# Designing a nanobody against a Mur ligase family protein

The target is a Mur ligase family protein from Microbacterium lacticum.

Target sequence: ADEVGAPSPHASVCLNLADDHLQWHGSARAYRDAKAVVYRNTRVACVYNKADIATRQMVEEADVVEGCRAIGFDLGVPGPSDLGIVDGILVDRAFVEDRHRSALELTTLDELASVGLAAPHMVANILAASALARSLDVSPGA

Starting nanobody, numbered sequentially along the chain: QVQLVESGGGLVQAGGSLRLSCAASGSIFLDIIIGWYRQAPGKQRELVAAIFAAILTDYADSVKGRFTLSRDNAKNTVYLQMNSLKPEDTAVYYCNVWDNRFYWGQGTQVTVSS

In silico complex, binder last:
């Protein structure tokens, strides 16, 4: 989008749609639409949770700056634009130079367990945070 | 090698506030995981708050709304602001930091009197 003065974040994420959305006005669609605004005008990376199809749909529908990438994460094996887990190792396959052949190791489930961060939602948060942090090394238009 | 020093603990009455600091030697980058843990006498160490890549924070349910985790990258320091303290918050508080492995501080005692 070419809107002058509109917010245009470097990267954005919606971690999930919580089941407490009914407290918001009794409409799942209205709650979803409000959360989807986080992706508007994003320049580099829209980070979404692959386990939550609504966040994938939000990214697919988002009005973003041309060249913005959709970056997925979940607890499964990552594809070329994803972060995920291989054999107990958290990996970044989205922000590496040859993402069809390689991945960057972030940490392990065993290491996270040693500090009490191995619960599934914590691991998902770590992957999301890693995607955001890794996107900071990417210039727009690359 | 990272060395961590916690400070800011002490004795406070219920309803009071304390601000804990965790000062790190060496460089800490945006990719790190920083956490605060506590261990009360006779209990297992538990996670209180964590910040992931300086962006995402997560808090234990028992402290949500009362504790705030923040960091000052220029001072290489992480803070835990603890408000509305309760006697059950009494514990030794530890910080840890991920930099290729987890590093722990030696802990600072927080005591909340009724």

All structures and outcomes here are computed predictions, not measurements.

## Trial 1

Would I55V in CDR2 with W98K in CDR3 be a gain or a loss for binding?

Result: A predicted loss. In the starting design, Trp98 rests against target Thr107, while binder Ile55 has no lasting contact. The variant cannot be placed reliably, so its contacts offer no explanation. The starting design remains the baseline.

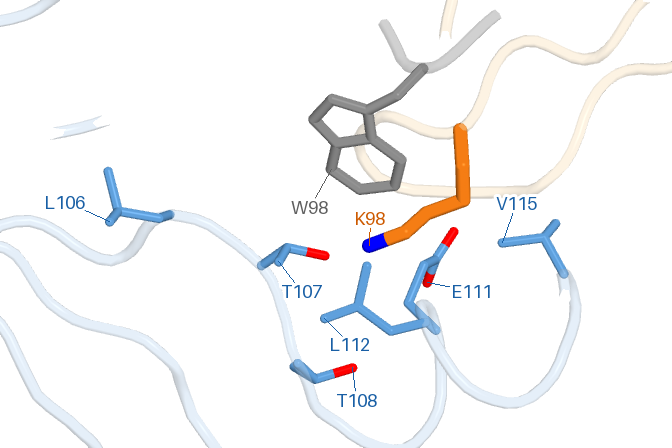
W98K laid onto the earlier pose near target Thr107 and Glu111, with the old side chain gray, the new one orange and target residues blue. Here and below, any dashes link polar atoms that lie close in one sampled model; the description keeps to bonds found in a majority of the models.

## Trial 2

Does F52P in CDR2 with N96V in CDR3 favour or disfavour binding?

Result: It disfavours predicted binding. Binder Phe52 lies against target Met122 and Ile126, and binder Asn96 grazes target Val115. No dependable pose emerges, but proline plausibly cannot cover the hydrophobic surface that the aromatic ring does.

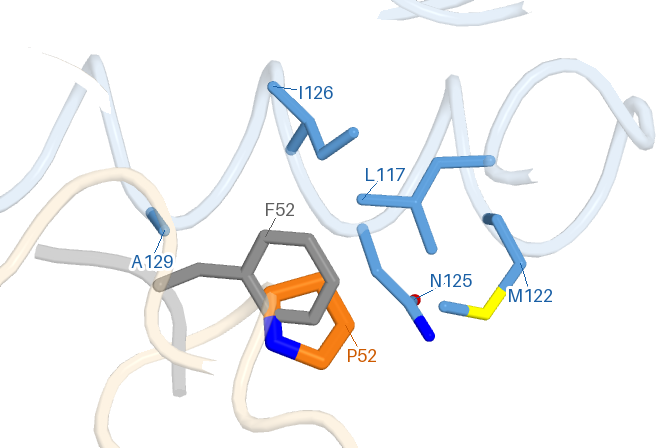
F52P beside target Leu117, Met122 and Ile126.

## Trial 3

With D31F in CDR1 and W98H in CDR3, would the nanobody lose grip?

Result: No, its predicted grip tightens. Asp31 only brushes target Ala133, and Phe31 finds no steady partner. His98 trades tryptophan's packing on target Thr107 for light contact with Leu106, Thr107 and Glu111, while binder Leu56 gains target Asn125. A smaller, polar ring may suit the partly polar patch around Thr107, though neither substitution is tested alone. Both enter the baseline.

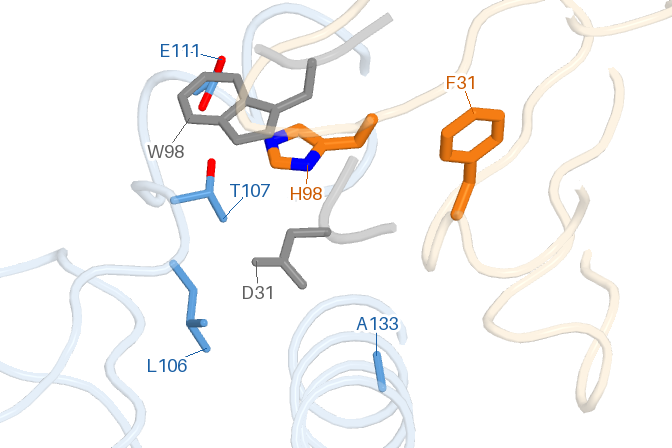
W98H and D31F with target Leu106, Thr107, Glu111 and Ala133.

## Trial 4

Do H98Y and R101Y, both in CDR3, reduce binding?

Result: Yes, they reduce predicted binding. The binder's His98 and Arg101 both lightly touch target Glu111. Removing a positive charge near that acid may hurt, but the variant's placement is too uncertain to tell.

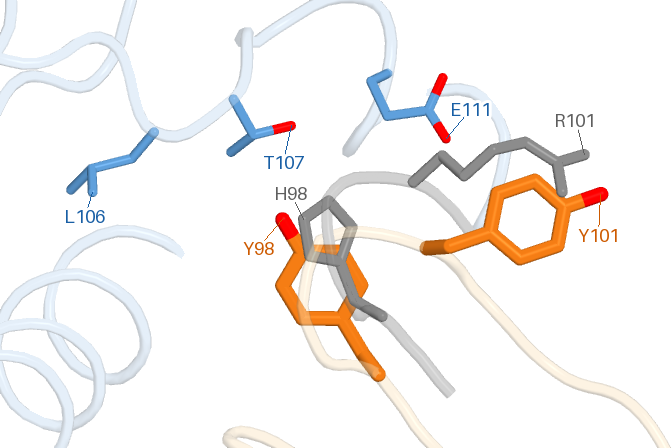
H98Y and R101Y near target Leu106, Thr107 and Glu111.

## Trial 5

Would I55V and D58Y, both in CDR2, be a gain or a loss?

Result: A predicted gain. The pose shifts, and where Ile55 meets target Leu15 and Leu132, Val55 meets Ala129 and Leu132. Tyr58 gives up aspartate's hydrogen bond to target His121, keeps Met122 and adds His21 and Leu22. Broader nonpolar contact may explain the pair's advantage. Both join the baseline.

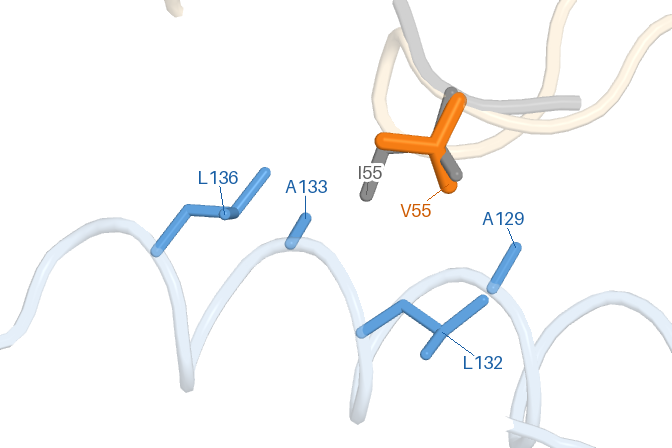
I55V near target Ala129 and Leu132, with the old binder laid onto the new pose.

## Trial 6

Does Y58H in CDR2 with F102H in CDR3 favour or disfavour binding?

Result: It strongly disfavours predicted binding. Binder Tyr58 contacts target His21, Leu22 and Met122. Binder Phe102 sits against the target helix at Glu111, Leu112 and Val115, its backbone hydrogen-bonded to Glu111. The variant has no trustworthy pose, but histidine may be too polar for these largely hydrophobic surfaces.

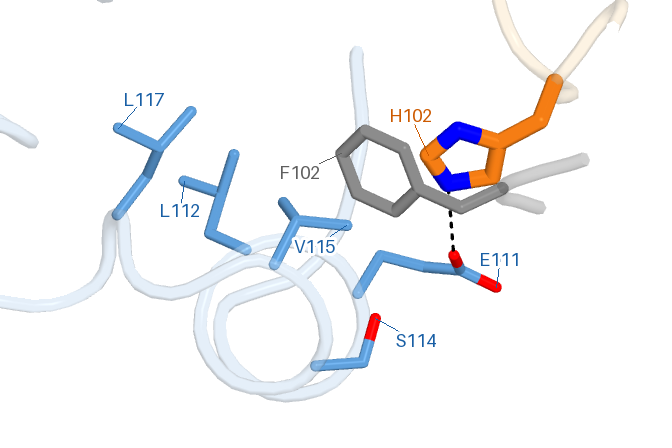
F102H beside target Glu111, Leu112 and Val115.

## Trial 7

With Y59D in CDR2 and F102T in CDR3, would the nanobody lose grip?

Result: Yes, its modelled grip loosens greatly. Asp59 loses tyrosine's contact with target Gln23. Thr102 keeps only target Val115, giving up Leu112 and both the packing and hydrogen bond at Glu111. Binder His98 also moves its packing from target Thr107 to Glu111. The shorter side chains probably leave too much surface uncovered.

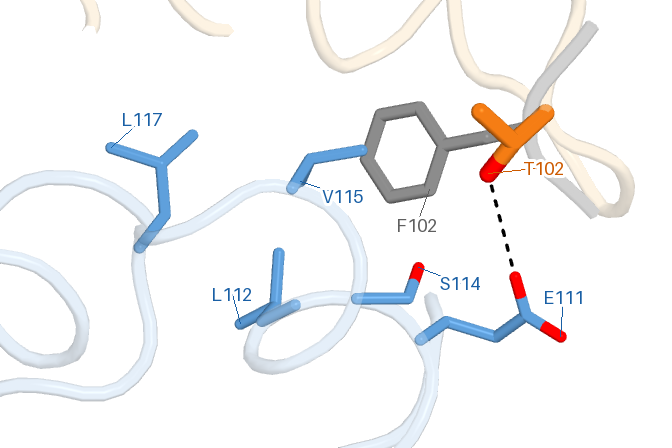
F102T beside target Glu111, Leu112 and Val115.

## Trial 8

Do F52V in CDR2 and N96F in CDR3 reduce binding?

Result: Yes, predicted binding falls sharply. Phe52 spans target Leu117, Met122 and Ile126, whereas valine reaches only Ile126. Phe96 presses on target Val115, which asparagine merely grazes. The pose shifts, however: binder Tyr37 and His98 lose their hydrogen bonds to target Val115 and Thr107, and binder Val55 leaves target Ala129. The added ring apparently cannot compensate.

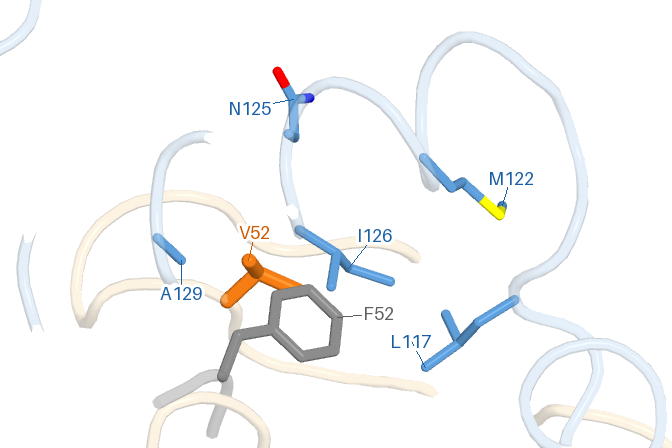
F52V beside target Leu117, Met122 and Ile126.

## Trial 9

Would F52L in CDR2 with F102I in CDR3 be a gain or a loss?

Result: A large predicted loss. The substitutions remove the rings covering the target patches around Met122 and Leu112, and no reliable pose is found. Both replacements are hydrophobic, which suggests that size or flat shape also matters at one or both sites.

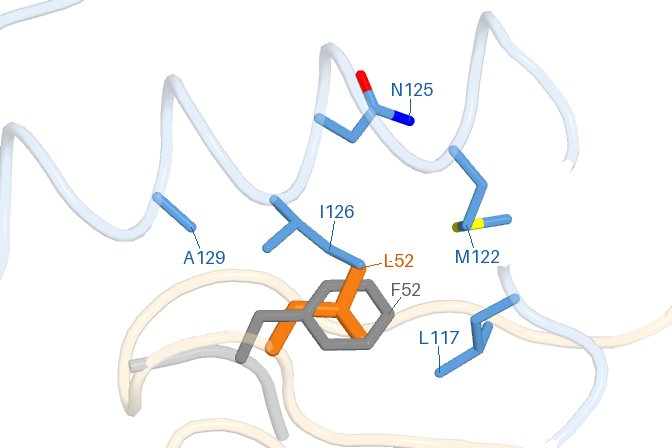
F52L beside target Leu117, Met122 and Ile126.

## Trial 10

Does A53D in CDR2 with F102I in CDR3 favour or disfavour binding?

Result: It heavily disfavours computed binding. Binder Ala53 nestles against target Ala129, where a charge could be costly to bury, and isoleucine again replaces the ring beside target Leu112. Either could be responsible, and the new contacts cannot be established.

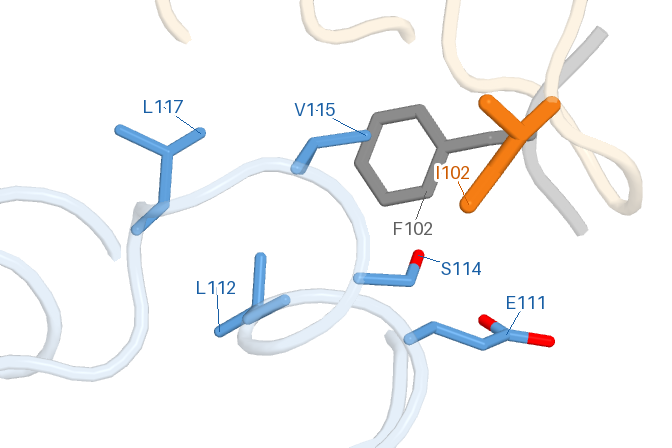
F102I beside target Glu111, Leu112 and Val115.

## Trial 11

With I32L in CDR1 and D99H in CDR3, would the nanobody lose grip?

Result: No, its grip is expected to tighten. Ile32 contacts target Thr107, and leucine, which branches farther from the backbone, also reaches Leu106. Binder position 99 has no steady contact before or after. The extra packing is a plausible cause, but removing a negative charge may also contribute. Both enter the baseline.

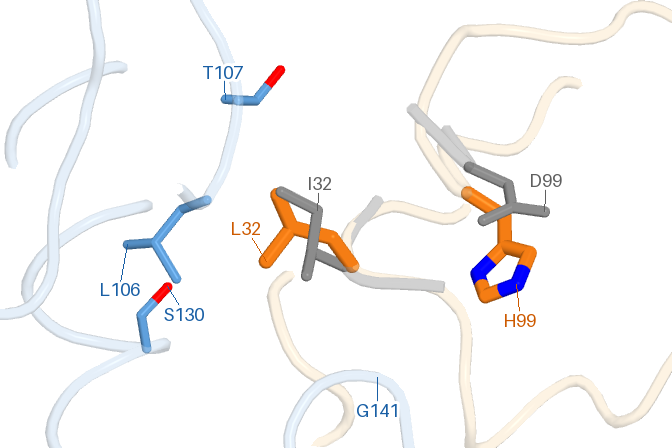
I32L and D99H with target Leu106, Thr107 and Ser130.

## Trial 12

Do F29T in CDR1 and H98M in CDR3 reduce binding?

Result: No, predicted binding roughly holds. Binder position 29 has no regular partner either way. Met98 keeps histidine's packing on target Thr107 without its hydrogen bond, suggesting that the bond is dispensable. The baseline is unchanged.

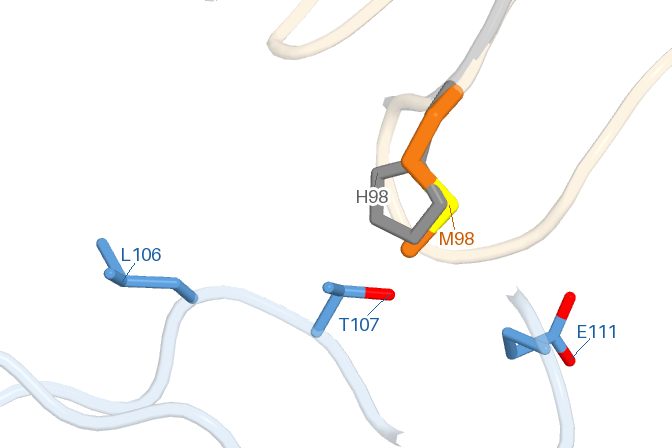
H98M near target Leu106, Thr107 and Glu111.

## Trial 13

Would L30S in CDR1 with H98K in CDR3 be a gain or a loss?

Result: Neither one, as modelled. Neither Leu30 nor Ser30 steadily engages the target. Lys98 stays against target Thr107, losing the hydrogen bond there but forming a salt bridge with Glu111. Binder Phe102 loses its backbone hydrogen bond to that same glutamate, so the effects may cancel. Neither substitution is kept.

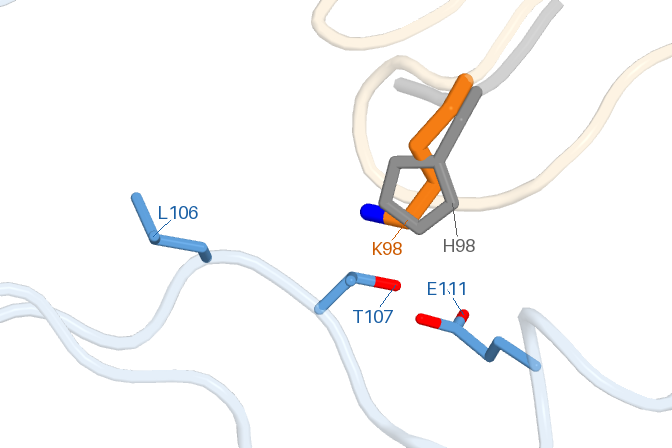
H98K near target Leu106, Thr107 and Glu111.

## Trial 14

Does A53Y with V55I, both in CDR2, favour or disfavour binding?

Result: It disfavours predicted binding. Tyr53 contacts target Ala133 instead of Ala129. Ile55 retains target Leu132 and Ala133 but loses Ala129, which binder Leu56 also leaves. The added bulk may hold the loop away from this part of the helix.

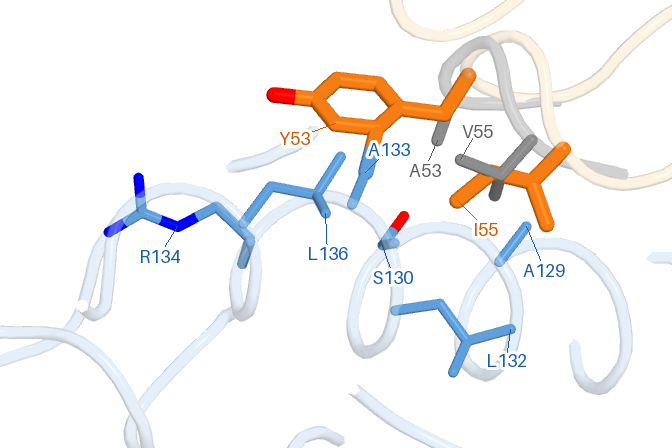
V55I and A53Y beside target Ala129, Leu132 and Ala133.

## Trial 15

With L56W and Y58L in CDR2, would the nanobody lose grip?

Result: Yes, its predicted grip loosens. Leu56 touches target Leu15, Asn125 and Ala129, whereas tryptophan touches Met122 and Asn125. Leu58 keeps target Met122, tyrosine's only partner in this baseline, and binder Phe52 loses target Asn125. Tryptophan may fit poorly in the space leucine fills.

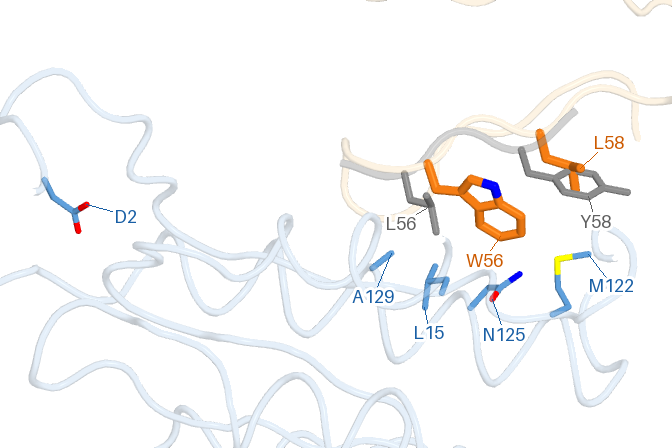
L56W and Y58L with target Leu15, Met122, Asn125 and Ala129.

## Trial 16

Do I33Y in CDR1 and L56H in CDR2 reduce binding?

Result: Yes, they reduce modelled binding. Tyr33 keeps target Leu117 and adds Ile126, but His56 only skims target Asp19 and Asn125. As the pose shifts, binder Leu32 moves from target Leu106 and Thr107 to Ala129, and binder Val55 swaps target Ala133 for Ala128. Losing the nonpolar packing of binder Leu56 may outweigh tyrosine's added reach.

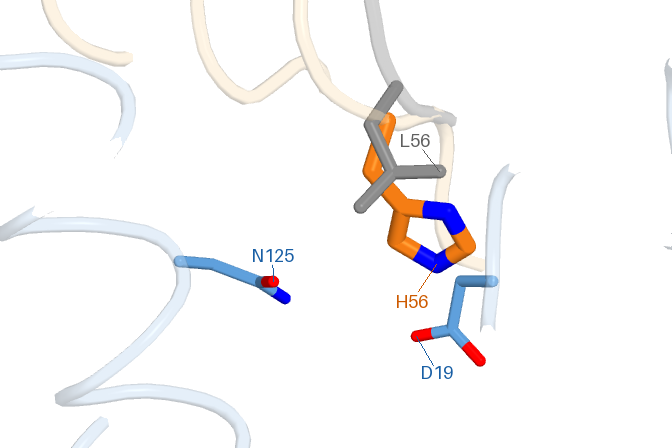
L56H near target Asp19 and Asn125, with the old binder laid onto the new pose.

## Trial 17

Would L56I in CDR2 with F102W in CDR3 be a gain or a loss?

Result: A large predicted loss. Ile56 keeps leucine's partners and adds target Ala128. Trp102 hydrogen-bonds to the backbone of target Glu111 and retains Val115, but trades packing on Glu111 and Leu112 for Leu117. The pose shifts: binder Leu32 leaves target Leu106 and Thr107 for Ser130, and binder Val55 loses target Ala129. The larger ring may be displacing the nanobody.

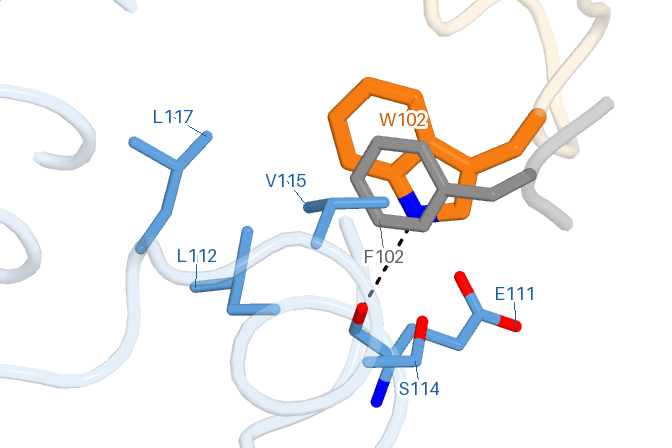
F102W beside target Glu111, Leu112, Val115 and Leu117.

## What the target asks of a binder

The best design comes from trial 11 and carries D31F, I32L, I55V, D58Y, W98H and D99H. It is predicted to bind far better than the start, with moderate confidence in its interface.

Final sequence: QVQLVESGGGLVQAGGSLRLSCAASGSIFLFLIIGWYRQAPGKQRELVAAIFAAVLTYYADSVKGRFTLSRDNAKNTVYLQMNSLKPEDTAVYYCNVHHNRFYWGQGTQVTVSS

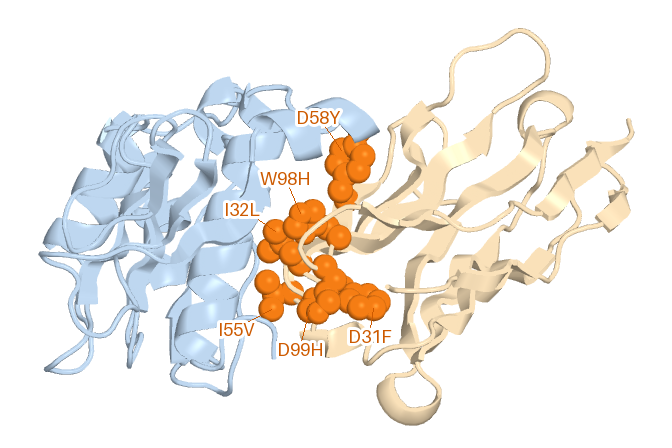
The final complex, with the target pale blue, the binder pale orange and side chains that differ from the start as orange spheres.

Because substitutions come in pairs, preferences at single positions are inferences. The predictions favour a mostly hydrophobic interface built on binder Phe52, over target Leu117, Met122, Asn125 and Ile126, and binder Phe102, against target Glu111, Leu112 and Val115. Every variant replacing either ring fares worse.

Around these, they favour the binder's compact Ala53 and Val55 beside target Ala129, Leu56 reaching target Leu15, Tyr58 on target Met122, and Leu32 on target Leu106 and Thr107. Binder Ile33 covers target Leu117, while framework Tyr37 and Trp104, never varied, hold target Val115. Binder position 98 is more tolerant, accepting histidine, methionine or lysine in the final background.

The predictions argue against smaller, polar or larger replacements at binder position 102, losing the aromatic ring at 52, charge or bulk at 53, and bulky or polar rings at 56.